# A minibinder against ribonuclease T

The binder covered a surface of ribonuclease T from Actinobacillus pleuropneumoniae made up of an exposed strand, a short helix bearing proline and leucine, the loop that follows it, and the side of another helix. The binder, 70 residues long, met this surface with its own strands and loops. All structures here were modelled, and every statement about binding is a prediction drawn from those models, not a measurement.

Target sequence: MTEQVTDYNFLKNRFRGYLPVIIDVETAGLNAQTDALLELAAITVKMDENGYLVPDQKCHFHIQPFEGANINPDSLKFNGIDIDNPLRGAVPENIAIPEMFKMVRRAMKEQGCQRAVIVAHNATFDQAFVQAAVKRINAKRDPFHPFAMFDTATLAGFMYGQTVLVKACQMAKIPFDGKQAHSALYDTEKTTELFCAMVNRLKDLGGFPLVSDSESNV

Starting binder: SEEERMIRAARAAARAAARAGKGLENIPFTFEGKDYYANLVRYKGKYYVIIISSTGFQVIPREIKSLLDN

The two are predicted to dock like this:
């Protein structure tokens, strides 16, 4: 083959055409099929001019519980969400999800990516709630891969030996205010910083991919 | 102010929705080339307009004198 050098400083190449999208949800319980989705934040990423991963676009929706949703009071105590306060500015899932998808598709076009992939801390939880909402509203033009994910708990366990978000942020030297934790936007912003820090640290340690033909031939 | 003009646009959209027999929740409107959602609500004896951007951020919370009057 002609030796074409793939430039992994372009986001379209770094994750095989996937755009990472950091997501955090707040919910009224642990069961994505029955329990309300109450809050959704999503942040896309881009490469800067030096090939470092940085935040790009973000959305943050307060979400009206779907009709018939279960509301666990302990969950509301944990996250501090007052579902009966209309000043929360909550919108239904059929506004929040399509608007998030529009933002993601725009970012995909700008970065040359063909699919989105969820990034989250303990990502199966967030993915399950988003996918359940997509099914409930019969959302169209879903840009997300149905299975693939980047779990920042797993990545931080590998990189830092820490799986808890605040501990991983400490290892990455990312300031973390425990009083703001468990807000979807704050947690999404911190998870975005953590994901970018881990990807960028790999770049600084030797670039991507770490194993090359020239290294294997030495 | 820009805020007052945006609230007037939201209230105009709300009056149009009411004339069309629609509720005063999640009313789409455009202001200066950008898309928003308006909610006009009553809460604890007071009236409010809440304006949400297309990225979900609340750009206006404002107490108002009535749902459909100025």
């Amino acid at each position: 083959m002609t030796e074409q050098v793939t430039d992994y400083n372009f986001l379209k190449n770094r994750f095989r055409g996937y755009l990472p999208v950091i997501i955090d949800v707040e919910t009224a319980g642990l069961n994505a099929q029955t329990d309300a989705l109450l809050e959704l934040a999503a942040i896309t990423v881009k490469m800067d001019e030096n090939g470092y991963l940085v935040p790009d676009q973000k959305c943050h929706f307060h979400i009206q519980p779907f009709e018939g949703a279960n509301i666990n009071p302990d969950s509301l105590k944990f996250n501090g969400i007052d579902i009966d306060n209309p000043l929360r500015g909550a919108v239904p899932e059929n506004i929040a999800i399509p608007e998030m998808f529009k933002m993601v598709r725009r970012a995909m076009k700008e970065q040359g990516c063909q699919r989105a992939v969820i990034v989250a801390h303990n990502a199966t939880f967030d993915q399950a709630f988003v996918q359940a909402a997509v099914k409930r509203i019969n959302a169209k033009r879903d840009p997300f891969h149905p299975f693939a994910m980047f779990d920042t708990a797993t990545l931080a366990g590998f990189m830092y030996g820490q799986t808890v978000l605040v501990k991983a942020c400490q290892m990455a030297k990312i300031p973390f205010d425990g009083k703001q934790a468990h807000s979807a936007l704050y947690d999404t912003e911190k998870t975005t910083e953590l994901f970018c820090a881990m990807v960028n640290r790999l770049k600084d340690l030797g670039g991507f991919p770490l194993v090359s033909d020239s290294e294997s031939n030495v | 102010s820009e805020e007052e003009r945006m609230i007037r646009a939201a209230r105009a959209a709300a009056r149009a929705a009411a004339r069309a027999g629609k509720g005063l929740e999640n009313i789409p409107f455009t202001f200066e080339g950008k898309d928003y959602y308006a909610n006009l609500v009553r809460y604890k004896g007071k009236y409010y307009v809440i304006i949400i951007s297309s990225t979900g951020f609340q750009v206006i919370p404002r107490e108002i004198k009535s749902l459909l009057d100025n």

Each candidate was made from the template, meaning the best design so far. Target residues are marked as such, and all others belong to the binder.

1. The first candidate changed Ser53 to Thr, Ser54 to Thr and Pro61 to Gln. Both loop serines had grazed target Phe61, Ser54 also brushed target Glu99, and Pro61 had no lasting contact. The candidate was predicted to bind more tightly and became the template. Thr54 now rested against target Glu99 and Gln61 against target Leu87, although Ile52 left target Gly89. The added packing probably helped, but no single change could be credited.

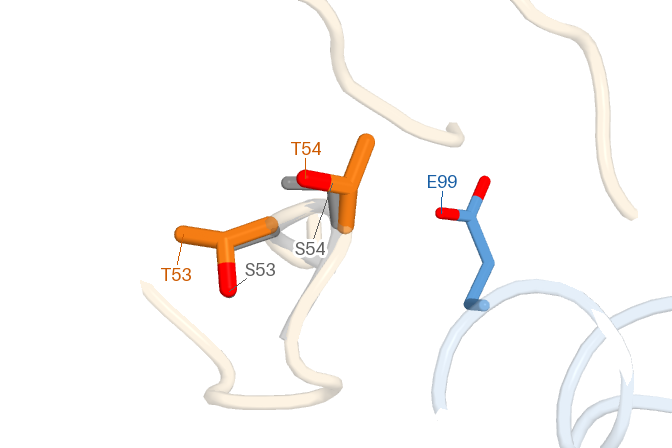
Ser53 to Thr and Ser54 to Thr with target Glu99; old side chains are gray, new ones orange and target residues blue. Here and below, any dashes link polar atoms that lie close in one sampled model; the discussion ignores those that don't recur across predictions.

2. Glu25 to Arg and Arg62 to Lys, at positions without steady contacts, accompanied Thr55 to Asn. In its loop, Thr55 had packed against target Cys59 and shared a backbone hydrogen bond with target His60. Predicted binding was about the same, and the template stayed. Asn55 kept both contacts and bonded to the backbone of target Lys58, a gain perhaps offset by Phe57 leaving target Leu185.

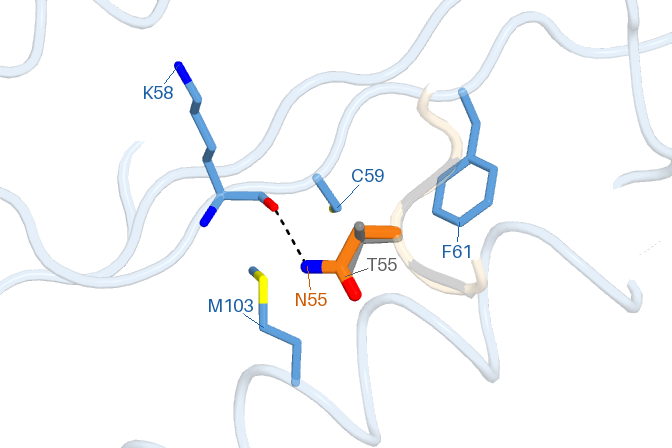
Thr55 to Asn, with target Lys58 and Cys59.

3. Next came Arg42 to Glu, Thr55 to Pro and Phe57 to Glu. Arg42 had only skimmed target Pro86, whereas Thr55 held the target strand and Phe57 lay across target Lys58, Cys59, His60 and Leu185. This candidate was predicted to bind far more weakly. Pro55 kept the threonine's contacts, but Glu57 scarcely reached target His60. Either the lost aromatic packing or proline's constraint on the loop could have contributed.

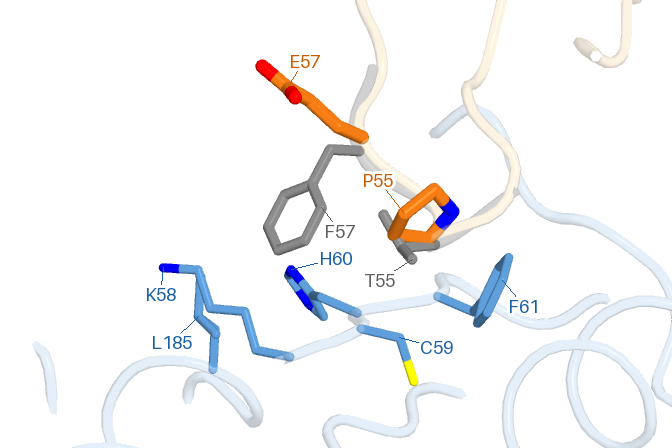
Thr55 to Pro and Phe57 to Glu, with target Lys58, Cys59 and His60.

4. Arg42 to Tyr was combined with Thr55 to Trp and Gly56 to Asn. Gly56, next to the strand-bound threonine, had lightly touched target His60 and Phe61. Much weaker binding was predicted. Position 55 lost its packing and backbone bond, Tyr37 left target Glu99, and Val41 left target Pro86. The bulkier loop probably no longer fitted against the strand and shifted the binder.

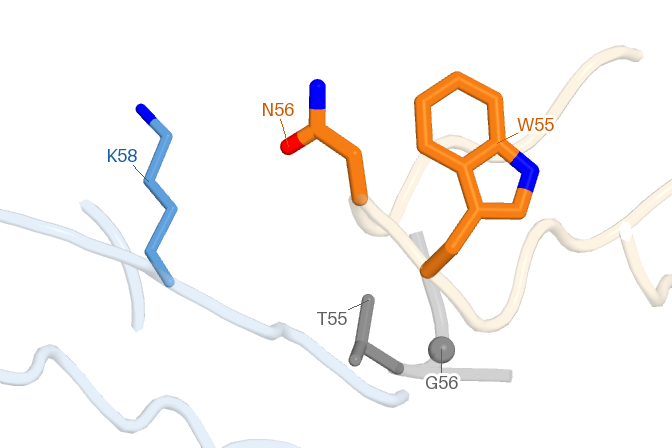
Thr55 to Trp and Gly56 to Asn, with target Lys58.

5. Ala12 to Glu and Thr53 to Ser altered residues with no steady contact, while Phe57 to Glu removed the ring covering the target strand. Predicted binding hardly moved. Glu57 merely brushed target His60, and Ile52 regained target Gly89. The ring thus seemed dispensable despite its broad contact, which cast suspicion on the proline in candidate 3.

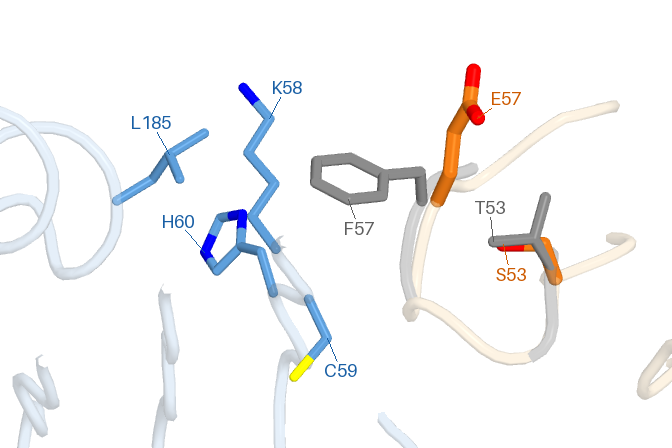
Phe57 to Glu and Thr53 to Ser, with target His60 and Leu185.

6. Three strand residues changed: Asn26 to Phe, Tyr37 to Arg and Tyr43 to Ile. Asn26 and Tyr37 had touched target Ile95, Tyr37 also hydrogen-bonded to target Glu99, and Tyr43 covered target Asn85, Pro86 and Leu87. The result was predicted to bind far more weakly. Phe26 gained packing and Arg37 formed a salt bridge with target Glu99, but Ile43 missed target Asn85, and Val41 and Thr54 lost their packing. The new contacts apparently could not replace the fit of the flat tyrosine rings.

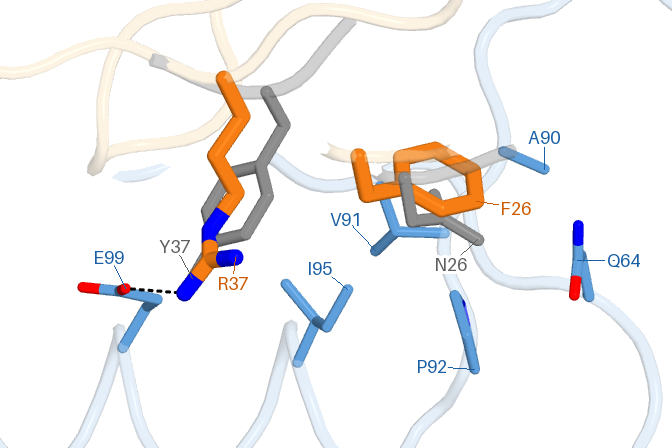
Asn26 to Phe and Tyr37 to Arg, with target Pro92, Ile95 and Glu99.

7. This candidate carried Arg42 to Glu, Thr54 to Pro and Phe57 to Lys, replacing residues that lay by target Pro86, Glu99 and the exposed strand, respectively. Predicted binding fell sharply. The model found no reliable placement, so contacts could not explain the loss. Proline may have distorted the loop, or target Lys58 may have repelled the new lysine.

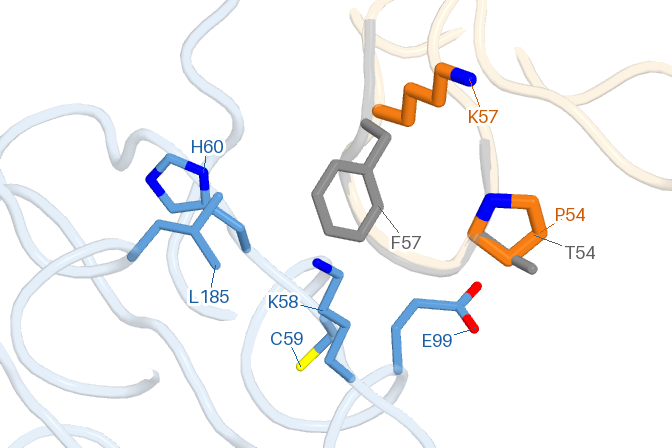
Phe57 to Lys and Thr54 to Pro, with target Lys58 and Glu99.

8. Val41 to Trp, Ile50 to Asp and Gln61 to Ile all faced the short helix, where Val41 had touched target Pro86 and the others target Leu87. The candidate was predicted to bind much more weakly, and its position on the target was uncertain. Burying a charged aspartate against leucine would be costly, and tryptophan may have been too large for the valine's space.

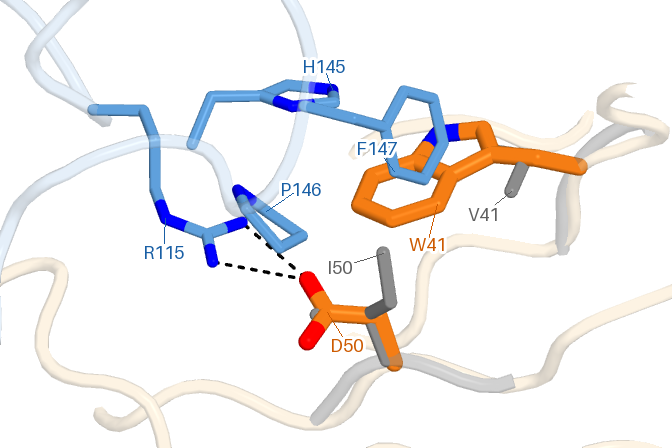
Val41 to Trp and Ile50 to Asp, with target Arg115, His145, Pro146 and Phe147.

9. Tyr37 to Asn and Tyr43 to Glu replaced the rings lying on the two target helices, and Thr55 to Asn altered the contact with target Cys59. Far weaker binding was predicted, with no dependable bound structure. Since Asn55 had been tolerated in candidate 2, exchanging the tyrosines for smaller polar residues was the likelier cause.

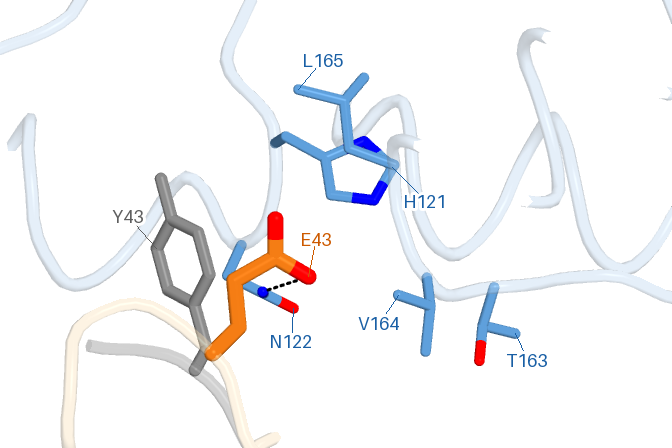
Tyr43 to Glu, with target His121, Asn122 and Val164.

10. Asn39 to Ser, at a position then free of steady contact, joined Thr55 to Pro and Phe57 to Glu on the target strand. The candidate was predicted to bind far more weakly. Glu57 formed a salt bridge with target Lys58 and Pro55 reached target Met103, but the backbone bond to target His60 passed to Gly56. This slippage suggested that proline suited the loop poorly.

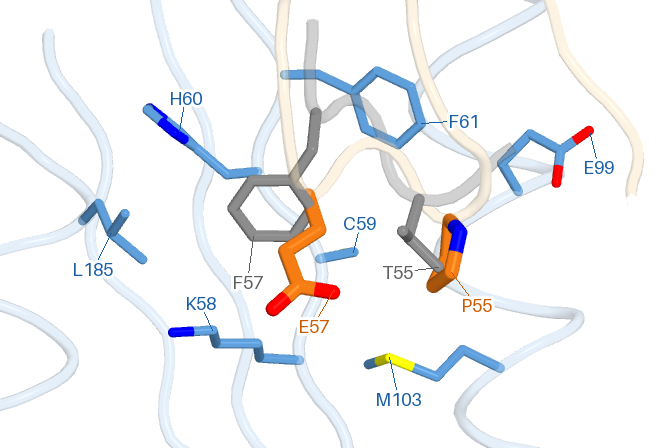
Thr55 to Pro and Phe57 to Glu, with target Lys58, His60 and Met103.

11. Thr55 to Leu and Phe57 to Glu changed the same strand contacts, and Gln61 to Arg changed a neighbour of target Leu87. Predicted binding stayed level, and the template was retained. Leu55 kept the backbone bond to target His60 while packing against target Cys59 and Met103, and Arg61 bonded to the backbone of target Leu87. Position 55 apparently accepted a moderate hydrophobic side chain on an ordinary backbone.

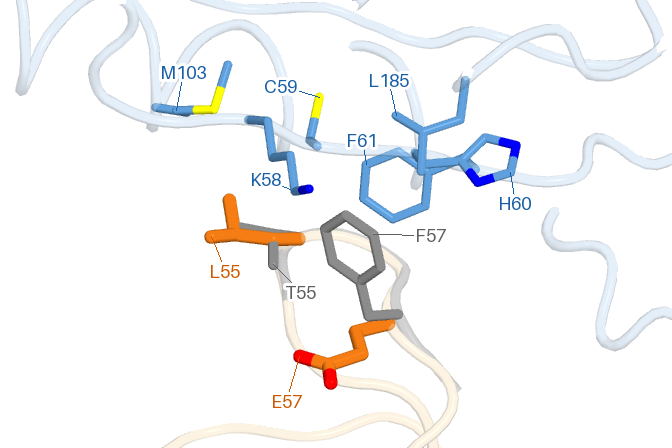
Thr55 to Leu and Phe57 to Glu, with target Cys59, His60 and Met103.

12. The changes were Asn26 to Ser, Thr55 to Asn and Asp69 to Glu. Asn26 had rested on target Ile95 and Thr55 on the target strand, while Asp69 had no steady partner. Predicted to bind slightly more tightly, this candidate became the template. Asn55 preserved the strand contacts, Asn39 bonded to the backbone of target Ala90, and Ile52 met target Gly89, though Phe57 left target Leu185. The smaller Ser26 only grazed the target and may have let its neighbours settle closer.

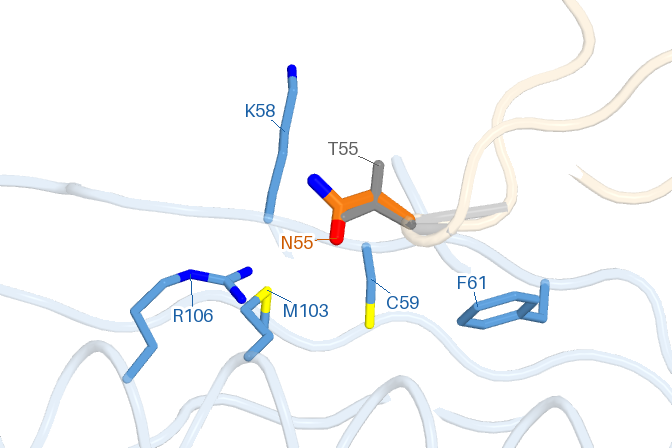
Thr55 to Asn, with target Cys59, Met103 and Arg106.

13. Ser26 to Phe, Ile52 to Thr and Phe57 to Thr followed. Ser26 had skimmed the target loop around Pro92, Ile52 touched target Gly89, and Phe57 covered the strand. The prediction was for much weaker binding. Phe26 packed widely, yet Thr52 made no steady contact, Thr57 made little, and Asn39 and Val41 lost theirs. As in candidate 6, a ring at position 26 may have propped the sheet away from target Pro86.

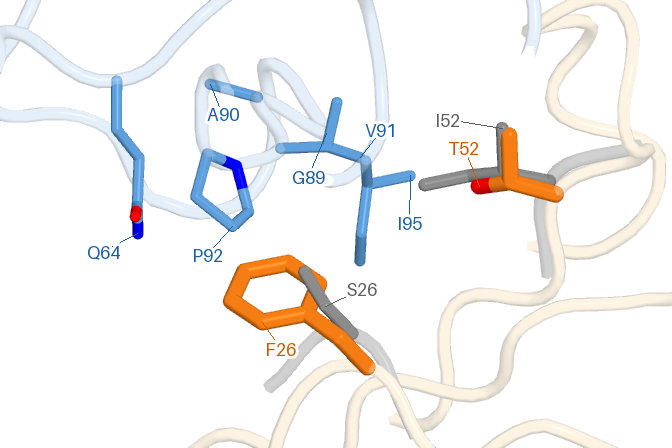
Ser26 to Phe and Ile52 to Thr, with target Gly89, Pro92 and Ile95.

14. Arg42 to Glu, Thr54 to Ser and Asn55 to Thr affected residues beside target Pro86, Glu99 and Cys59, respectively. Binding was predicted to be essentially unchanged, so the template stood. Ser54 touched target Glu99 more lightly, Thr55 kept the backbone bond, and Phe57 regained target Leu185. The charge reversal at position 42 was probably tolerated because that residue hardly met the target.

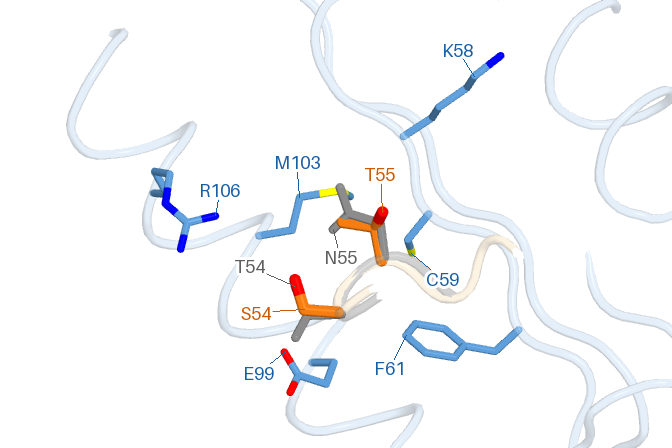
Asn55 to Thr and Thr54 to Ser, with target Cys59 and Glu99.

15. Ile50 to Leu came with Asn55 to Thr and Phe57 to Glu. Ile50 had packed against target Leu87 and Gly89, and the other two against the strand. With no clear difference in predicted binding, the template remained. Leu50 still covered target Leu87 and Thr55 still bonded to target His60, which seemed sufficient even though Glu57 made little contact.

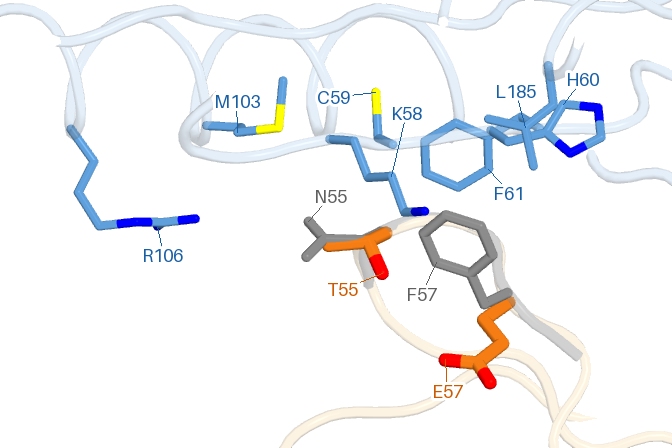
Asn55 to Thr and Phe57 to Glu, with target Lys58, Cys59 and His60.

16. Arg42 to His and Tyr43 to Phe altered residues by target Pro86, and Thr54 to Arg replaced a partner of target Glu99. The candidate was predicted to bind more weakly. Phe43 kept the tyrosine's packing. Arg54 formed a salt bridge with target Glu99 but also approached target Lys102 and Arg106, whose positive charges may have outweighed that attraction.

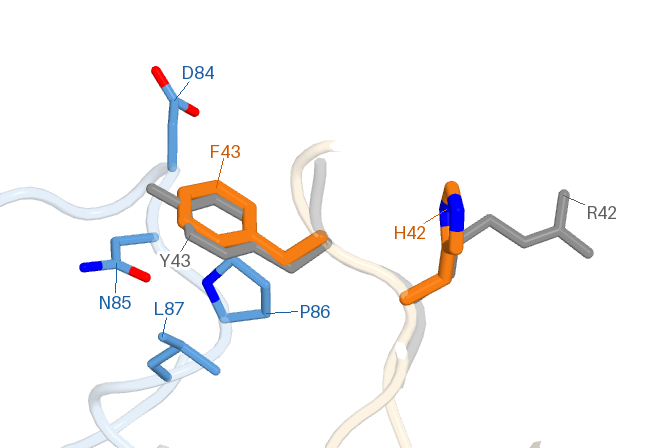
Tyr43 to Phe and Arg42 to His, with target Asn85, Pro86 and Leu87.

17. Ser26 to Ile, Thr54 to Arg and Gly56 to Tyr enlarged residues that had lain by target Pro92, Glu99 and His60, respectively. A large loss of binding was predicted, and the binder could not be placed with confidence. Crowding was a plausible cause, since larger residues at positions 26 and 56 had accompanied earlier losses.

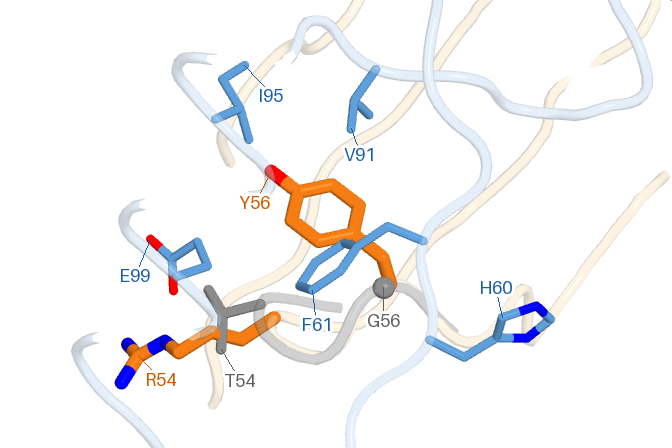
Gly56 to Tyr and Thr54 to Arg, with target His60, Phe61 and Glu99.

18. Glu32 to Arg, Asn39 to Ser and Arg62 to Lys were made together. Only Asn39 had held a steady contact, its hydrogen bond to target Ala90. This candidate was predicted to bind slightly more tightly and became the template. None of the new residues engaged the target steadily, and Ile52 left target Gly89, so the contacts did not explain the gain.

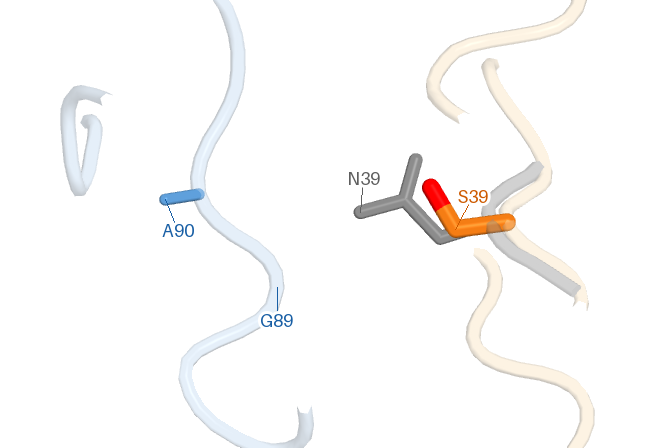
Asn39 to Ser, with target Gly89 and Ala90.

Candidate 18, which also carried the changes from candidates 1 and 12, was the best design overall. It was predicted to bind far more tightly than the starting binder, and its interface was modelled with confidence.

Final binder: SEEERMIRAARAAARAAARAGKGLESIPFTFRGKDYYASLVRYKGKYYVIIITTNGFQVIQKEIKSLLEN

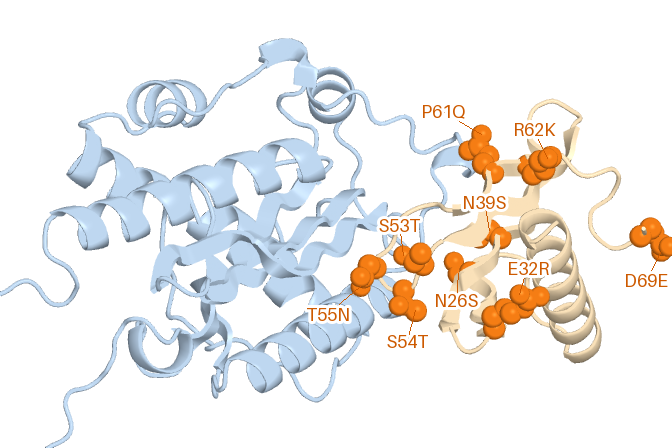
The final complex, with the target pale blue, the binder pale orange and side chains that differ from the start as orange spheres.

The predictions favored a binder that covered target Pro86 and Leu87 with hydrophobic and aromatic side chains: Val41, Tyr43, Tyr48, and Ile or Leu at position 50, with Gln61 alongside. They also favored Tyr37 against target Ile95 and Glu99, and a small neutral residue, Thr or Ser, at position 54. At position 55, Thr, Asn and Leu all maintained the backbone bond to target His60, while the ring of Phe57 was replaceable by Glu.

Because changes came in groups, the features to avoid remain inferences. The predictions disfavored proline at positions 54 and 55, tryptophan at 55, bulk at 26, 41 and 56, a charge at 50, arginine at 54, and loss of the rings at 37 and 43. New salt bridges did not rescue predicted binding in any candidate that gained one.